# Side-chain substitutions in a nanobody designed against glutaredoxin

The starting design is a nanobody (VHH) of 117 residues that sits against the helices and neighbouring loops of a glutaredoxin from Aeromonadaceae. All structures and outcomes described here are computational predictions, and none comes from an experiment.

Target sequence: MSLPAVSDLNRLSLYMRPSCPYCVRVADFCGQAEIALENRNIAEGIHLEALMTGGGKRQVPCLQIIDDQGQSHWLYESLDIIGYLKQQFAI

Starting nanobody: QLQLVESGGGLVQAGGSLRLSCTASGSAYDMGWFRQGPGKEREFVASIEVKSGKAYYVDSVKGRFTISRDNAKNTLYLQMNSLKSEDTAVYYCAADQSGSDYLFAHWGKGTRVTVSS

The predicted pose of the binder on its target:
Amino acid sequence: MSLPAVSDLNRLSLYMRPSCPYCVRVADFCGQAEIALENRNIAEGIHLEALMTGGGKRQVPCLQIIDDQGQSHWLYESLDIIGYLKQQFAI
Amino acid sequence: QLQLVESGGGLVQAGGSLRLSCTASGSAYDMGWFRQGPGKEREFVASIEVKSGKAYYVDSVKGRFTISRDNAKNTLYLQMNSLKSEDTAVYYCAADQSGSDYLFAHWGKGTRVTVSS
Repeated sequence: MSLPAVSDLNRLSLYMRPSCPYCVRVADFCGQAEIALENRNIAEGIHLEALMTGGGKRQVPCLQIIDDQGQSHWLYESLDIIGYLKQQFAI
Repeated sequence: QLQLVESGGGLVQAGGSLRLSCTASGSAYDMGWFRQGPGKEREFVASIEVKSGKAYYVDSVKGRFTISRDNAKNTLYLQMNSLKSEDTAVYYCAADQSGSDYLFAHWGKGTRVTVSS
């Protein structure tokens, strides 16, 4: 299943914990690339519930991608998230 | 079974430096340092991607700590500069052999760092 293309950061949200090594990996990349993702800390119950319902597993980081139809796609794995961001923002 | 052995901990004054070492008996995709202060949960400090050498740090140590690896000796290092009392903890070497973001499953016994004022 292919992931939707996006050019607007408003359609991206990163489900994360601040202390997670792989979440730090994504945050470090985003800082260097000047990509400001909305963070959703799963210590908050509403975010954990959204991650479990949409993504299906309690693992972070996970990128929520909202397509043109308003449907969410859930991308796990820090290196895959970084690869997607590089592709979408030409970096 | 992957074995991780830390060394280099000790007592140091605030503002001082220490270098921790961790010798590994095998390979991993990611290696890192975690720490556990008195009465606290274990927290992530820094990690390195073994293949690329790219390093990552929590904000509280960024600019002060440097993680590095000697591939030939299979040894992970943590250079800790400008130490603060808040850095007092048992430091653990850890490794992830899964190739995914799942978890660091392999841990050393830890080495104690005490920073006095």

Residues are numbered sequentially along each chain, without an antibody numbering scheme. Much of the binder's contact is with the target helix carrying Pro21, Tyr22, Val24, Arg25 and Asp28. The binder's Phe34, Phe44 and Phe104 gather around target Pro21, with Phe44 also reaching Val24 and Phe104 reaching Tyr22. Binder Asp30 and Glu49 form salt bridges with target Arg25, while binder Tyr56 lies across Arg25 and Asp28. Target Tyr22 makes hydrogen bonds with binder Asp30 and Asp96, and binder Asp101 meets a second segment of the target at Glu77 and Ser78.

## Step 1: Asp101→Gln

Replacing binder Asp101 with glutamine brings a large predicted loss. The aspartate, in the CDR3 loop, rests against target Tyr22, Glu77 and Ser78. It makes a backbone hydrogen bond with Glu77 and hydrogen bonds with both the backbone and side chain of Ser78.

Glutamine removes a negative charge close to Glu77, which might seem helpful, yet the variant cannot be placed reliably on the target. The fit of a short carboxylate to Ser78 probably outweighs any repulsion. The starting design remains the running best.

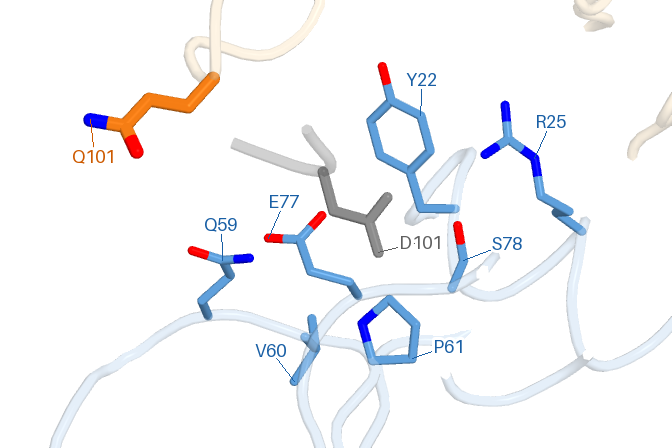
Asp101→Gln overlaid on the earlier pose, with the old side chain gray, the new one orange, and target residues including Tyr22, Glu77 and Ser78 blue. The close-ups each come from a single predicted structure, whose polar contacts are dashed; the text counts only contacts that most of the models share.

## Step 2: Asp30→Glu and Ala55→Thr

The binder carrying Asp30→Glu and Ala55→Thr underperforms in silico, and neither substitution is kept. Asp30, in CDR1, links target Tyr22 and Arg25 through a hydrogen bond and a salt bridge, whereas Ala55 has no persistent target contact. The variant's position is uncertain. Glutamate may carry the same charge too far out, or the branched threonine may disturb its neighbours, but the two effects cannot be separated.

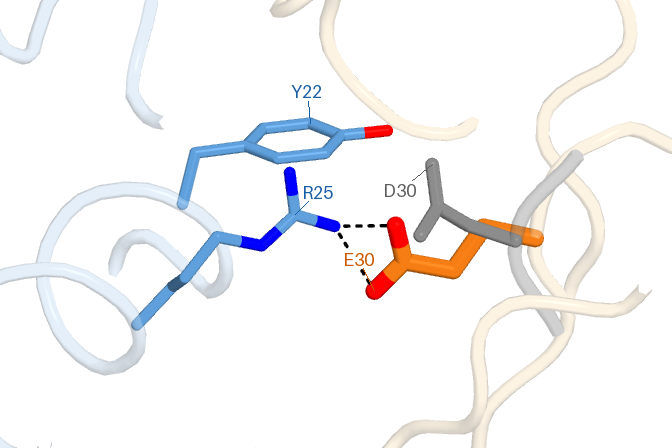
Asp30→Glu beside target Tyr22 and Arg25.

## Step 3: Ser100→Gly

Ser100→Gly comes out behind in the prediction and is set aside. This CDR3 serine only grazes target Tyr22 and Glu77, so its contacts hardly explain why the variant lacks a dependable pose. Glycine allows more backbone freedom and may loosen the loop that presents binder Asp101.

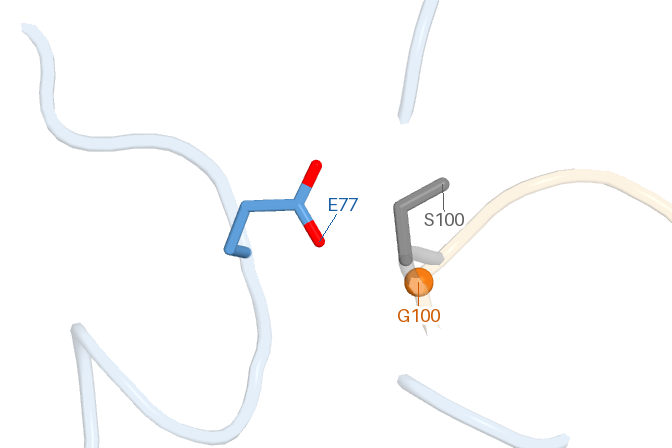
Ser100→Gly near target Glu77.

## Step 4: Tyr56→Asp

A predicted loss follows from Tyr56→Asp, so the binder keeps its tyrosine. The ring lies against target Arg25 and Asp28, and with aspartate there no well-defined complex emerges. An acid could in principle pair with Arg25, but it offers much less packing surface and may be repelled by Asp28.

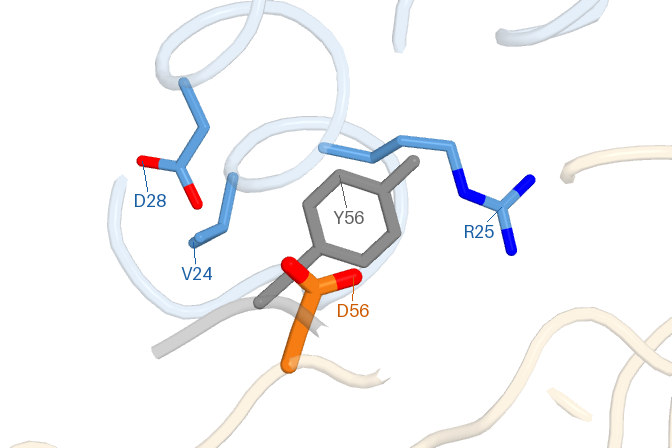
Tyr56→Asp with target Val24, Arg25 and Asp28.

## Step 5: Glu49→Tyr and Asp101→Tyr

Together, Glu49→Tyr and Asp101→Tyr fall far behind the running best in the prediction and are dropped. Binder Glu49, in CDR2, forms a salt bridge with target Arg25, and Asp101 supplies the hydrogen bonds at target Glu77 and Ser78. Both acids give way to bulky neutral rings, and the variant has no reliable placement. Step 1 makes position 101 a plausible cause, although this pair does not isolate it.

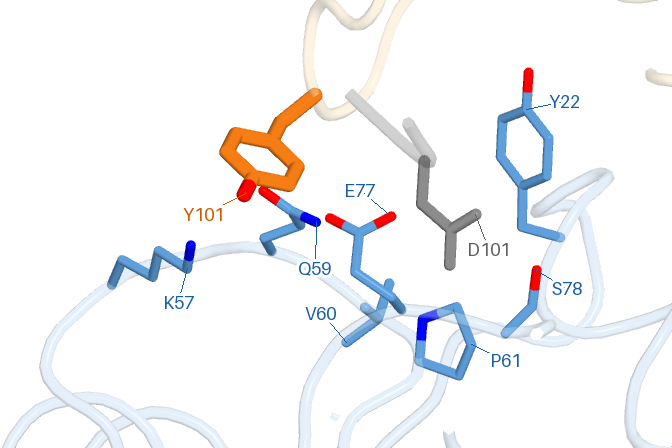
Asp101→Tyr overlaid on the earlier pose, among target residues including Tyr22, Gln59, Glu77 and Ser78.

## Step 6: Tyr102→Glu

Tyr102→Glu outperforms the starting design in silico and becomes the running best. The CDR3 tyrosine makes only glancing contact with target Gln59, and the glutamate brushes Gln59 and Tyr22 just as lightly. No new bond at this position accounts for the result. A flexible, charged side chain may simply suit the rim of the interface better than a ring with little to lie against.

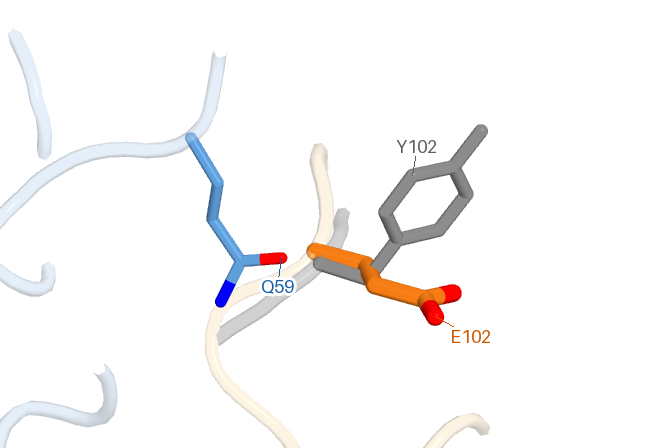
Tyr102→Glu near target Gln59.

## Step 7: Ser52→Gly

With Ser52→Gly, the binder suffers a large predicted loss, and the serine is retained. This CDR2 residue has no lasting contact with the target, yet the glycine variant finds no convincing position on it. The cause may be indirect, such as a change in the shape or stiffness of the stretch between binder Glu49 and Tyr56.

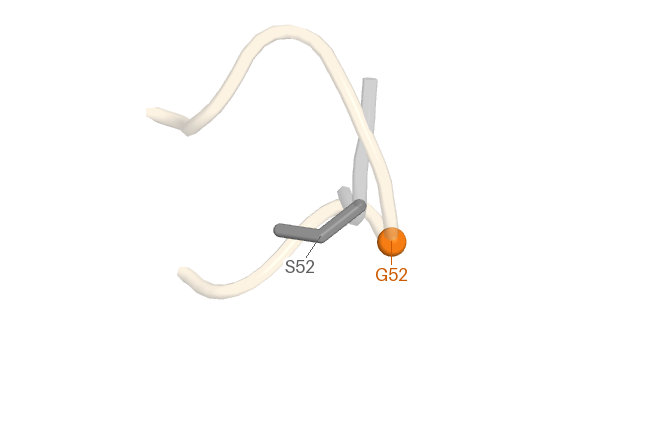
Ser52→Gly overlaid on the earlier pose, with no target residue close enough to draw.

## Step 8: Asp101→Tyr

Made alone, Asp101→Tyr underperforms by a wide margin in silico and is discarded. In the running best, the aspartate nestles among target Tyr22, Pro61, Glu77 and Ser78, with its hydrogen bonds intact. The tyrosine variant cannot be positioned with confidence. Since glutamine also fares badly, the site appears to need a compact, charged hydrogen-bond acceptor, a type of side chain that often suits the start of a helix, where Ser78 lies.

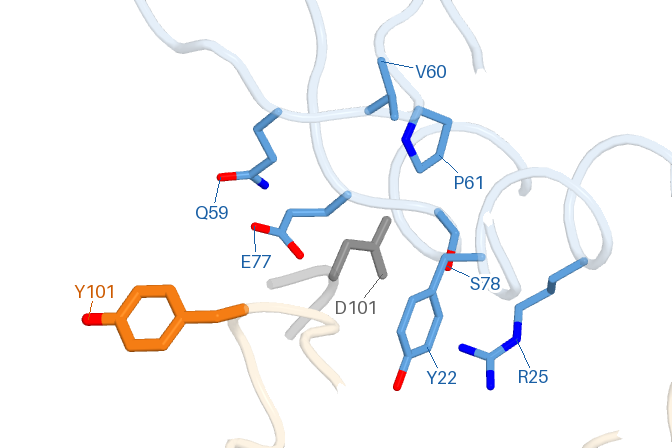
Asp101→Tyr among target residues including Tyr22, Pro61, Glu77 and Ser78.

## Step 9: Tyr29→Asp

Tyr29→Asp comes out far behind in the prediction, leaving the running best unchanged. Binder Tyr29 does not consistently touch the target, so no lost contact explains the variant's uncertain placement. The ring may support CDR1 from within the nanobody and help to aim the adjacent Asp30, a role that a small acid would fill poorly.

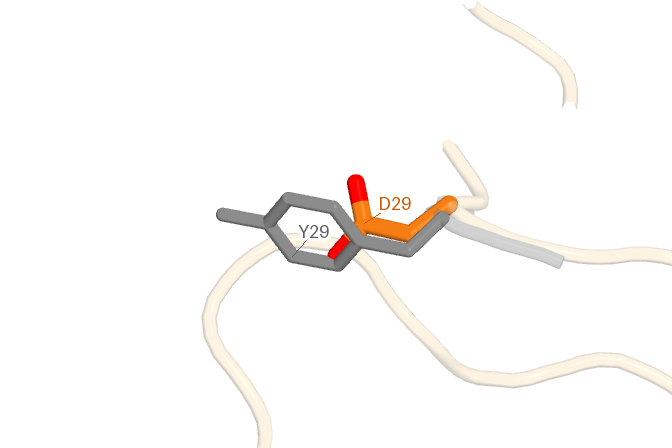
Tyr29→Asp overlaid on the earlier pose, with no target residue near enough to show.

## Step 10: Glu49→Leu and Leu103→Glu

The combination of Glu49→Leu and Leu103→Glu yields a predicted gain, and both substitutions pass into the running best. Binder position 49 gives up its salt bridge with target Arg25 and makes a hydrophobic contact with target Leu79. In CDR3, where Leu103 has no regular partner on the target, Glu103 forms a backbone hydrogen bond with Tyr22.

The interface also shifts elsewhere. Target Asp28 gains a backbone hydrogen bond with binder Tyr57 and a salt bridge with binder Lys62, while binder Asp30 loses its hydrogen bond and packing with Tyr22. The benefit may lie in this overall resettling, and neither substitution can be credited alone.

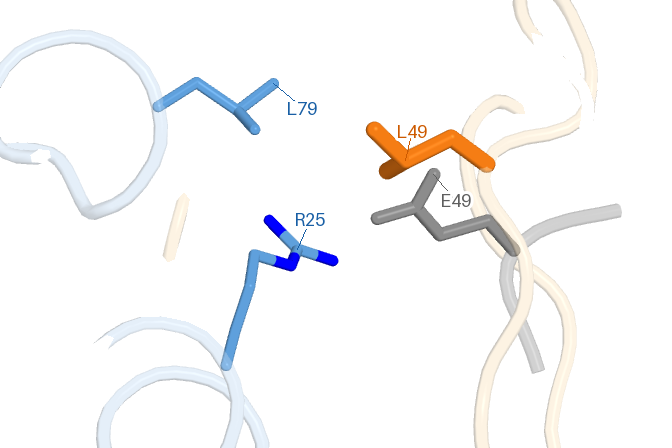
Glu49→Leu with target Arg25 and Leu79.

## Step 11: Asp30→Lys and Asp96→Thr

Pairing Asp30→Lys with Asp96→Thr produces a large predicted loss, so neither is carried forward. In the running best, binder Asp30 pairs with target Arg25 and binder Asp96 hydrogen-bonds to target Tyr22. The variant yields no trustworthy pose. Lysine would put a positive charge beside the arginine, and threonine may not reach the tyrosine, so either change or both could be responsible.

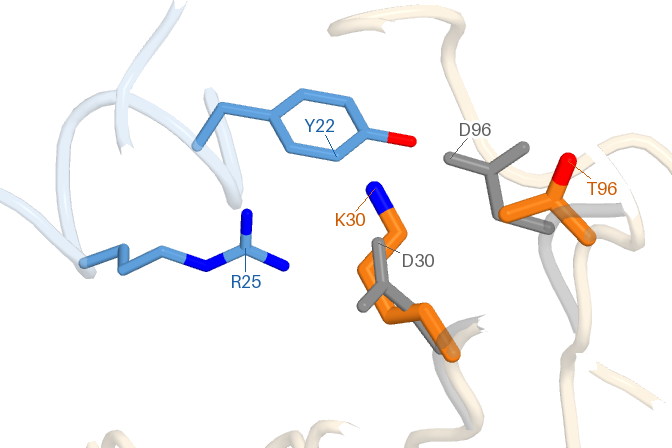
Asp30→Lys and Asp96→Thr overlaid on the earlier pose, beside target Tyr22 and Arg25.

## Step 12: Asp96→Asn

Asp96→Asn comes out ahead in the prediction and joins the running best. Asparagine has nearly the shape of aspartate and preserves the hydrogen bond to target Tyr22, so that bond seems not to require a charge. A neutral amide may be less costly to shield from water at the interface.

Elsewhere, binder Leu49 now leans on target Arg25 and binder Glu102 gains a backbone hydrogen bond with Tyr22. The bond between binder Tyr57 and target Asp28 disappears.

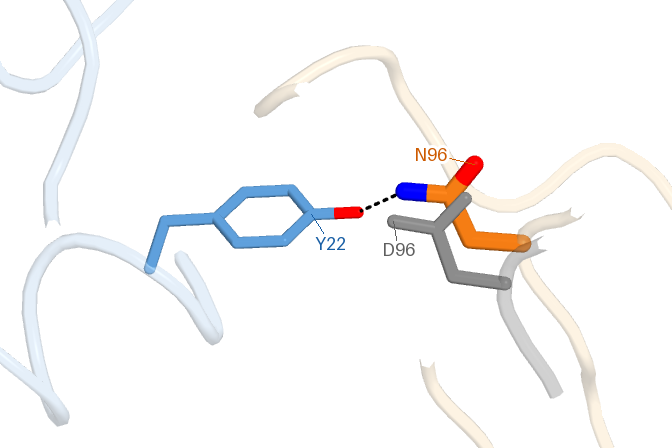
Asp96→Asn beside target Tyr22.

## Step 13: Tyr56→Phe and Phe104→Thr

The variant with Tyr56→Phe and Phe104→Thr underperforms heavily in silico and is not kept. Binder Tyr56 covers target Arg25 and Asp28, and binder Phe104 covers Pro21 and Tyr22. After the substitutions, the complex is poorly defined. Position 56 loses only a hydroxyl, whereas position 104 loses a whole ring from the cluster around Pro21. The latter seems the likelier cause, though neither is tested alone.

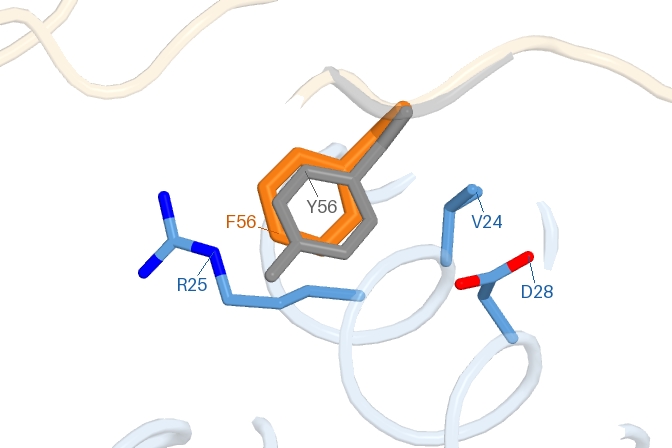
Tyr56→Phe overlaid on the earlier pose, with target Val24, Arg25 and Asp28.

## Step 14: Ala55→Pro

Ala55→Pro is about level with the running best in the prediction, and alanine stays. Neither residue makes sustained contact with the target. Although proline restricts the backbone, the binder appears to accommodate it next to Tyr56 without clear cost or benefit.

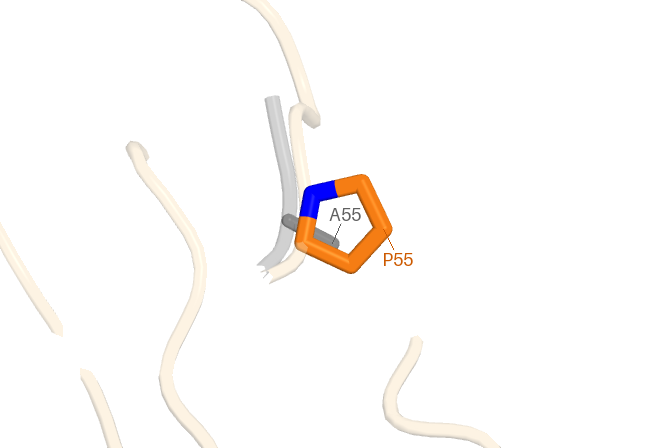
Ala55→Pro, with no target residue close enough to draw.

## Step 15: Glu103→Asp

Glu103→Asp makes essentially no predicted difference, so the running best keeps glutamate. By this stage binder Glu103 no longer holds a stable contact with the target, and aspartate makes none either. The length of the acidic side chain therefore seems to matter little here.

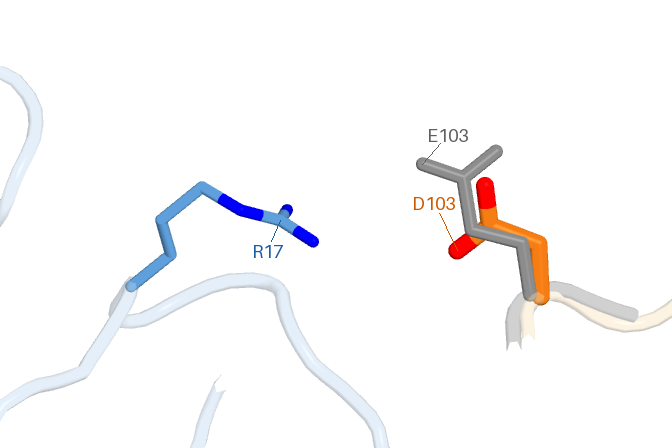
Glu103→Asp with target Arg17.

## Step 16: Asp30→Gln

Asp30→Gln leaves the binder far behind in the prediction, and the aspartate stays. Its remaining contact is the salt bridge with target Arg25, which a neutral amide cannot form, and the variant has no dependable pose. Glutamine changes length as well as charge. Together with the paired substitutions of steps 2 and 11, this suggests a preference for a short acid.

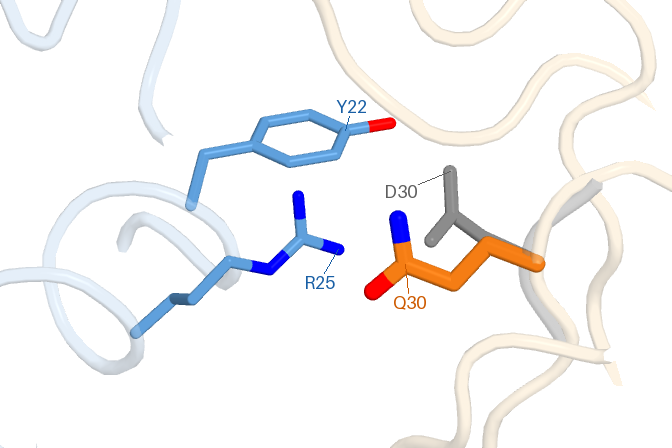
Asp30→Gln overlaid on the earlier pose, beside target Tyr22 and Arg25.

## The design with Glu49→Leu, Asp96→Asn, Tyr102→Glu and Leu103→Glu

The best design of the series carries these four substitutions and comes out far ahead of the start in the prediction, with a confidently modelled interface.

Final nanobody: QLQLVESGGGLVQAGGSLRLSCTASGSAYDMGWFRQGPGKEREFVASILVKSGKAYYVDSVKGRFTISRDNAKNTLYLQMNSLKSEDTAVYYCAANQSGSDEEFAHWGKGTRVTVSS

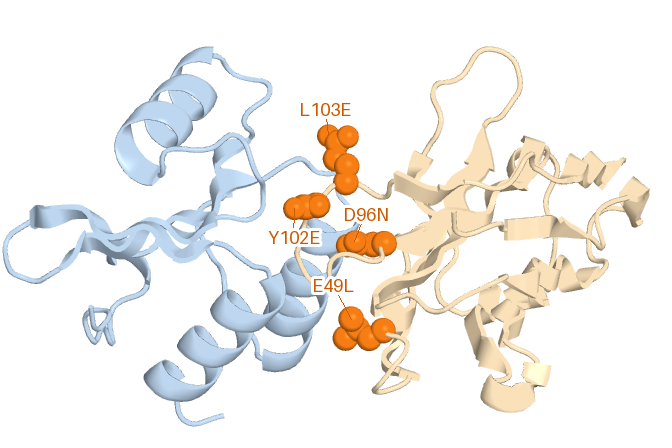
The whole final complex, with the target pale blue, the binder pale orange, and the side chains that differ from the start as orange spheres.

## What this target wants from a binder

The predictions favor short acids at two binder positions. Asp30 pairs with target Arg25, and Asp101 hydrogen-bonds to target Glu77 and Ser78, also forming a salt bridge with Arg25 in the final design. Aromatic rings supply the packing, with binder Phe34, Phe44 and Phe104 around target Pro21 and binder Tyr56 across Arg25 and Asp28. Binder Lys62 adds a salt bridge with Asp28, although its value, like that of Phe34 and Phe44, is inferred from contacts alone.

Near target Tyr22, the predictions prefer asparagine to aspartate at binder position 96 and glutamate to tyrosine at 102. Leucine at 49 and an acid at 103 are favored as a pair. They argue against longer, neutral or positive replacements for Asp30, glutamine or tyrosine in place of Asp101, and removal of the ring at 56 or, less certainly, 104. They also disfavor glycine at 52 or 100 and aspartate at 29, positions that have little or no contact with the target but may hold the binding loops in shape.